# Design review: a nanobody against Sm D2

The surface this nanobody covers on small nuclear ribonucleoprotein Sm D2 is a largely hydrophobic face of β-sheet, with lysines on one side and the C-terminal strand and a helix on the other. All structures and binding changes described here are computational predictions, not experimental observations.

Target sequence: MDNPAELLNKDKSTLTDVELQKLEEYEFSHGPLSLLQRAVQNHTQVLISCRNNKKLLARVKAFDRHSNMVLENVKEMWTEKTKTASGKPGKTVTKDRFISKMFLRGDTVILVVSA

Starting nanobody: QVQLVESGGGLVQAGGSLRLSCAASGRISSNHVMGWYRQAPGKQRELVAAIISEDDMFYGDFVKGRFTISRGNAKNTVYLQMNSLSVEDTAVYYCAAMSAFRFTGGRPTAKPYSYWGQGTQVTVSS

Numbering is sequential along each chain, not by an antibody scheme. In the starting design, the binder's CDR3 pairs with the C-terminal strand through backbone hydrogen bonds to target I110, V112 and S114, while CDR2 lies over target L47, K55 and M77. Each variant is made from the best design so far, and substitutions are always in the binder.

## 1. D56K+F58Y+A100L

In CDR2, D56 forms a salt bridge with target K55, and F58 rests on target L47, I48, K55 and M77. In CDR3, A100 touches target V113. Predicted affinity following these substitutions, with the starting design as reference, decreases sharply.

No reliable pose emerges. A lysine facing target K55 may be repelled, though the effects cannot be separated here.

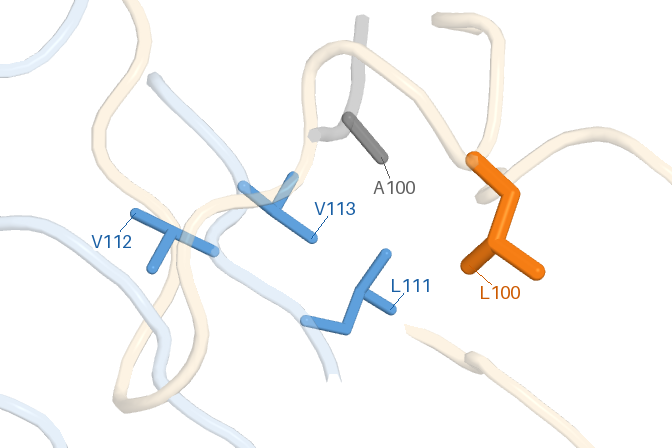
A100L laid onto the earlier pose, with the old side chain gray, the new one orange and target L111, V112 and V113 blue. Here and below, any dashes link polar atoms that lie close in one sampled model; some don't hold up in repeat predictions, and the text doesn't count them.

## 2. D56Q+M57W+F58L

This variant replaces the salt-bridging D56, the ring of F58 and, between them, M57, which only grazes target K55. The modeled complex suggests that the combination greatly loosens binding versus the starting design.

Its placement on the target is uncertain. Losing the charge, the broad aromatic surface or both could be responsible.

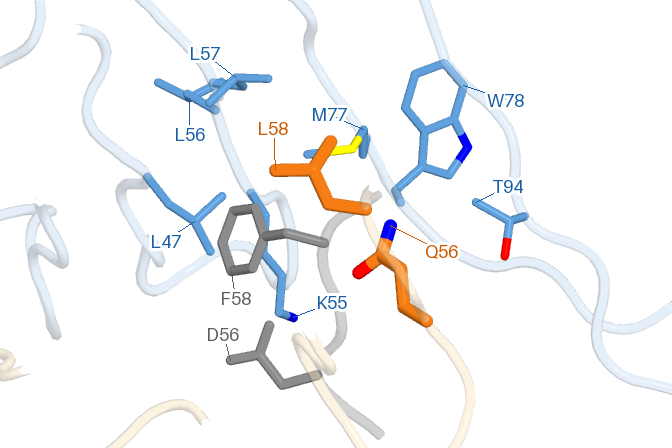
F58L and D56Q, with target residues including L47, K55, L57 and M77.

## 3. F58E

Here only F58 changes, its ring over target L47, I48 and M77 giving way to a carboxylate. Judged against the starting design, F58E confers greatly diminished predicted binding.

New contacts cannot be assigned with confidence. Although target K55 is nearby, the patch is mostly nonpolar, and burying a charge there probably costs more than an ion pair could repay.

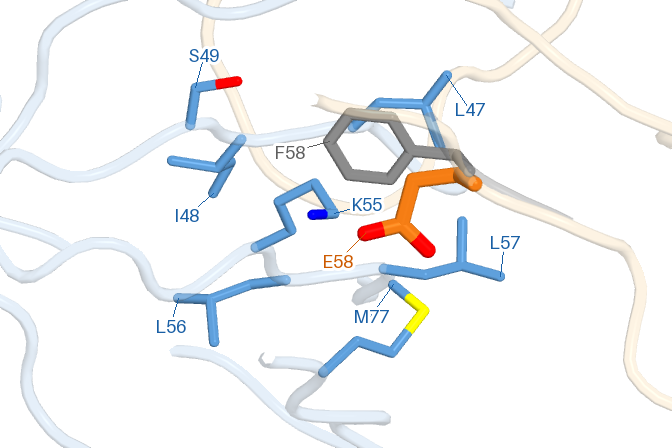
F58E laid onto the earlier pose, near target L47, I48, K55 and M77.

## 4. A50H+D56Q+A100I

Binder A50 in CDR2 brushes target L47, D56 pairs with target K55, and A100 meets target V113. Relative to the starting design, computed affinity falls steeply after these substitutions.

The model settles on no dependable arrangement. Larger side chains may crowd the two alanine sites, but the missing charge could be explanation enough.

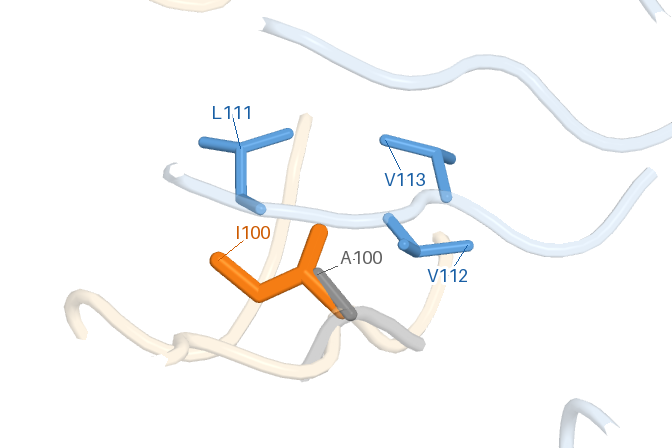
A100I beside target L111, V112 and V113.

## 5. P108I

P108 sits in CDR3 and has no lasting contact with the target. The modeled complex suggests that P108I leaves binding about where it is in the starting design.

The isoleucine reaches target P32, a nonpolar contact that seems to add too little on its own. The starting design remains the best design so far.

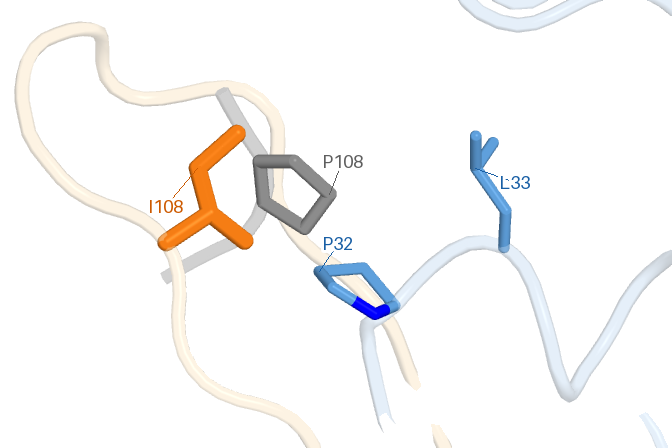
P108I beside target P32 and L33.

## 6. D56Q

D56 both leans against target K55 and pairs with its charge, and glutamine makes the position longer and neutral. Judged against the starting design, D56Q confers much weaker predicted binding.

There is no trustworthy pose to inspect, but the result suggests that the salt bridge helps anchor CDR2. This substitution alone could account for the losses in variants 2 and 4, so they say little about their other substitutions.

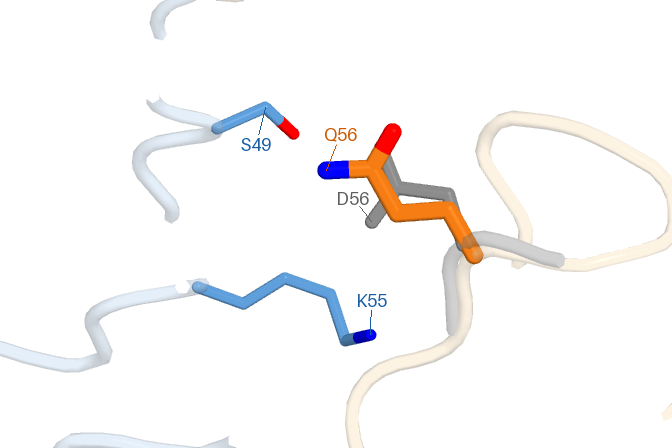
D56Q laid onto the earlier pose, with target S49 and K55.

## 7. F58L+Y59Q+R102D

Binder F58 covers the patch around target L47, its neighbor Y59 lightly touches target L57 and K75, and R102 in CDR3 lies against target L111. Expected affinity following these substitutions decreases from that of the starting design.

The new contacts are unresolved. Reduced packing at 58 and a short, acidic side chain at 102 are both plausible causes.

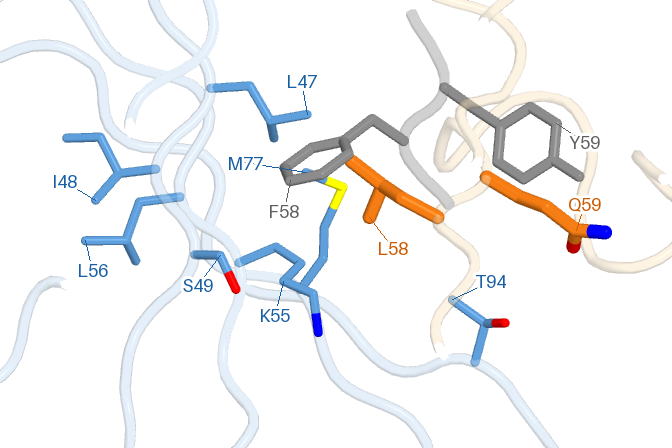
F58L and Y59Q, with target residues including L47, I48, K55 and M77.

## 8. M98Y

M98 in CDR3 sits against target V113, next to the backbone pairing between the chains. Modeling suggests that M98Y loosens binding severely versus the starting design.

No convincing pose results. A rigid, bulky ring may not fit where flexible methionine does, and could push the paired strands apart.

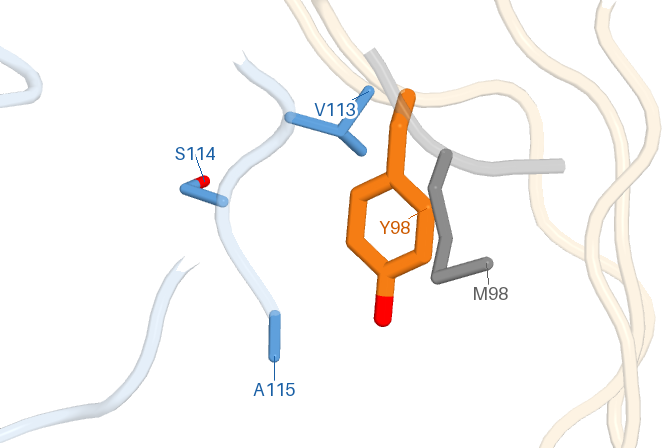
M98Y beside target V113, S114 and A115.

## 9. R102K

Lysine keeps the positive charge of binder R102, which contacts target L111. Judged against the starting design, R102K confers diminished binding in the prediction.

The binder cannot be placed reliably, so the contacts offer no explanation. Charge alone appears insufficient, and arginine's reach or flat guanidinium group may matter. The starting design is still the best design so far.

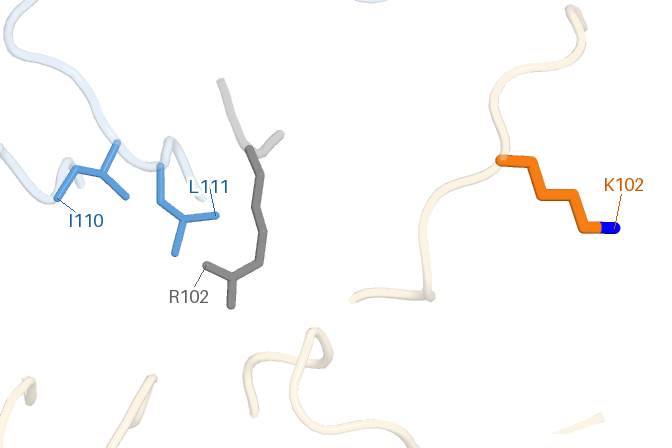
R102K laid onto the earlier pose, with target I110 and L111.

## 10. F58W+F101L+P108I

F58 lies over target L47, I48, K55 and M77. In CDR3, F101 touches target P32 and shares a backbone hydrogen bond with target V112, while P108 has no steady partner. Predicted affinity following these substitutions, with the starting design as reference, increases.

W58 covers target L47, K55, L57 and M77. L101 keeps the old contacts and extends to target L33 and L36, and I108 only skims target P32. Elsewhere, binder A110 gains target P32, binder F103 loses target V112, and binder D61 comes near the like charge of target D96.

A broader ring on the sheet and a leucine among leucines may both help, though neither is tested alone, and P108I by itself makes little difference. All three substitutions are carried forward in the new best design so far.

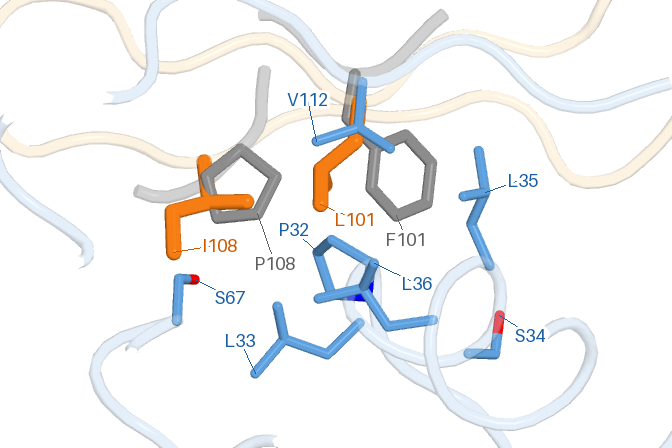
F101L and P108I, with target residues including P32, L33, L36 and V112.

## 11. V33M

V33, in CDR1, presses against target V113. The modeled complex suggests that V33M, versus variant 10, greatly loosens binding.

The pose is too uncertain to show why. Methionine may fit poorly among the surrounding binder side chains as they stand in this design.

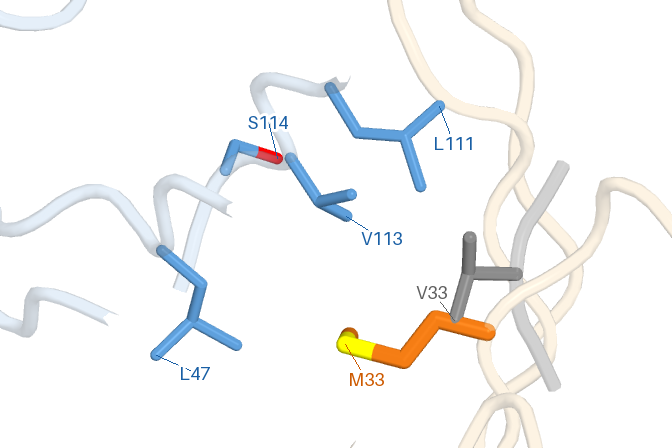
V33M with target L47, L111, V113 and S114.

## 12. V33F+I52D+L101I

Binder V33 touches target V113, I52 in CDR2 touches target L111, and L101 meets target P32, L33 and L36. Judged against variant 10, the combination confers essentially no change in predicted binding.

F33 spans target L111 and V113, while D52 makes no stable contact. I101 trades target P32 for L35 and keeps its backbone bond. New hydrogen bonds form to target Q45 and K55, but the salt bridge from binder D61 to target K75 is lost.

The ring at 33 may take over the packing that I52 gives up, so size alone is unlikely to explain V33M. Variant 10 remains the best design so far.

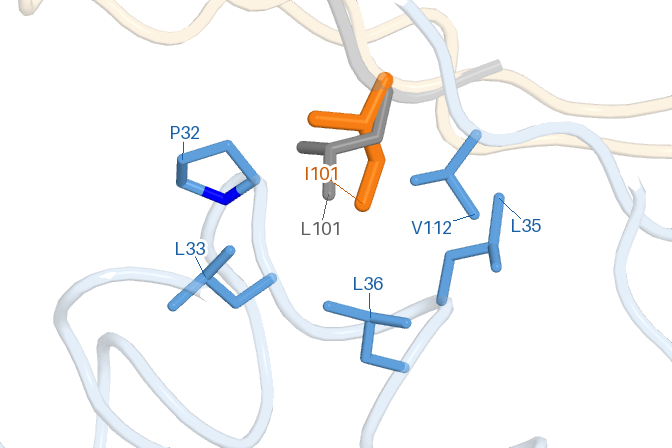
L101I with target P32, L33, L35, L36 and V112.

## 13. M98V

Binder M98, which rests on target V113, becomes shorter and branched. Computed affinity following M98V, with variant 10 as reference, is roughly maintained.

Valine still reaches target V113. Binder Y37 gains a hydrogen bond to target S114 as binder S99 loses one, among other shifts that seem to cancel. Position 98 apparently accepts a smaller aliphatic residue more readily than tyrosine, but M98V is not carried forward.

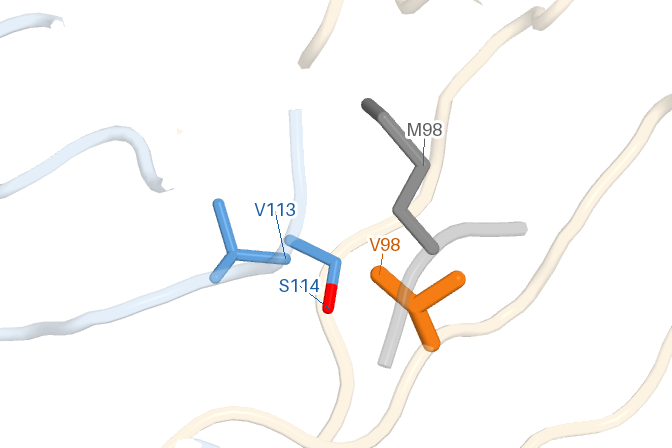
M98V beside target V113 and S114.

## 14. F103I

F103 in CDR3 contacts target S67, V109 and I110, and pairs with the last through its backbone. The modeled complex suggests that F103I tightens binding versus variant 10.

I103 keeps that pairing and the contact with target V109, and its backbone adds a hydrogen bond to target R51. Binder A100 gains target V113, while binder L101 leaves target P32. The smaller side chain may let CDR3 settle more closely along the strand. This variant becomes the best design so far.

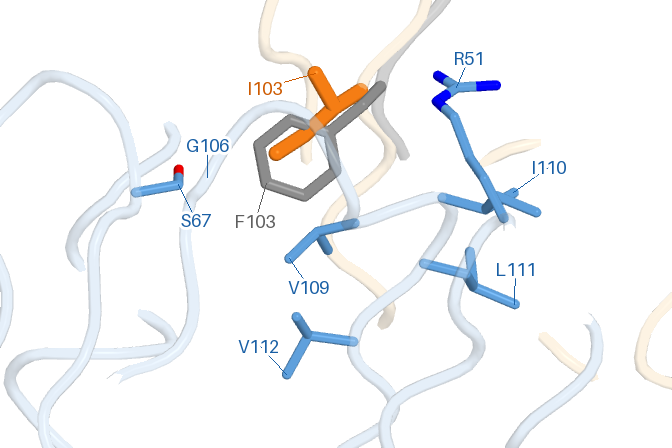
F103I, with target residues including R51, S67, V109 and I110.

## 15. I52L

In variant 14, binder I52 lies against target K55, and leucine moves its branch point without changing its size. Judged against that design, I52L confers improved predicted binding.

L52 itself only brushes target L111, which does not explain the gain. The benefit may be indirect: binder D56 gains a hydrogen bond to target S49, and the binder's framework L47 meets target L47 and L57. Binder D61 also moves away from target D96, although CDR3 gives up contacts from A100 to target L111 and from P112 to target R38. I52L is kept.

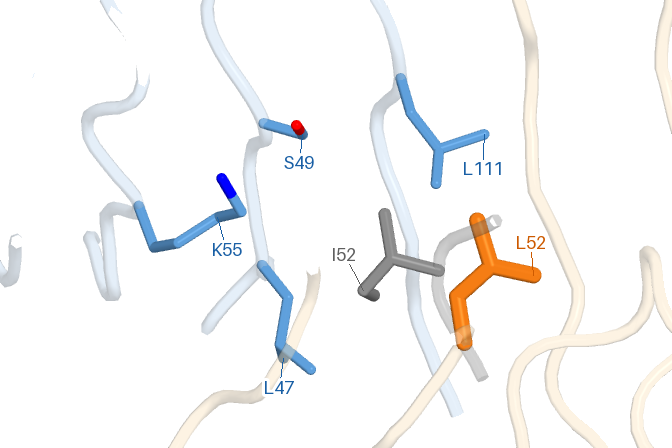
I52L with target L47, S49, K55 and L111.

## What Sm D2 wants from a binder

The best design overall is variant 15, carrying I52L+F58W+F101L+F103I+P108I. It has a confidently modeled interface and is predicted to bind far better than the starting design.

Final sequence: QVQLVESGGGLVQAGGSLRLSCAASGRISSNHVMGWYRQAPGKQRELVAAILSEDDMWYGDFVKGRFTISRGNAKNTVYLQMNSLSVEDTAVYYCAAMSALRITGGRITAKPYSYWGQGTQVTVSS

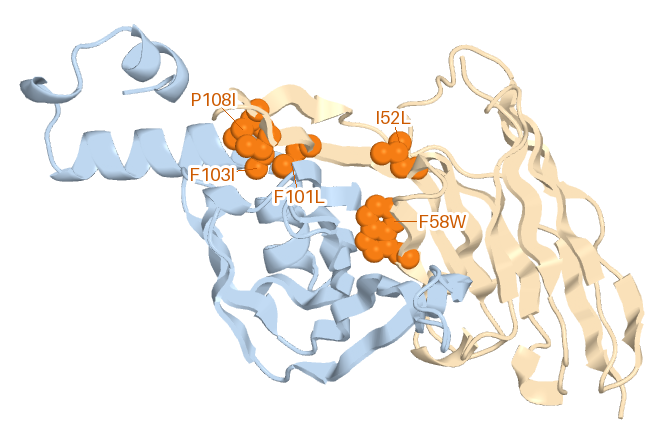
The final complex, with the target pale blue, the binder pale orange and the side chains that differ from the start as orange spheres.

In CDR2, the predictions favor aspartate at 56, facing target K55 and S49, and a large hydrophobic ring at 58 over target L47, L57 and M77. In the final model, tryptophan there also hydrogen-bonds to the target backbone. Leucine is preferred to isoleucine at 52.

In CDR3, they favor backbone pairing with target I110, V112 and S114, supported by aliphatic side chains: methionine or valine at 98, isoleucine at 103 and, on evidence from combinations only, leucine or isoleucine at 101. Arginine is the preferred residue of those tried at 102, while isoleucine at 108 appears optional.

The predictions argue against neutralizing binder position 56, and against glutamate at 58, tyrosine at 98, lysine at 102 or methionine at 33. Larger residues at 50 and 100 are tested only alongside the loss of D56, so their own effects remain unknown.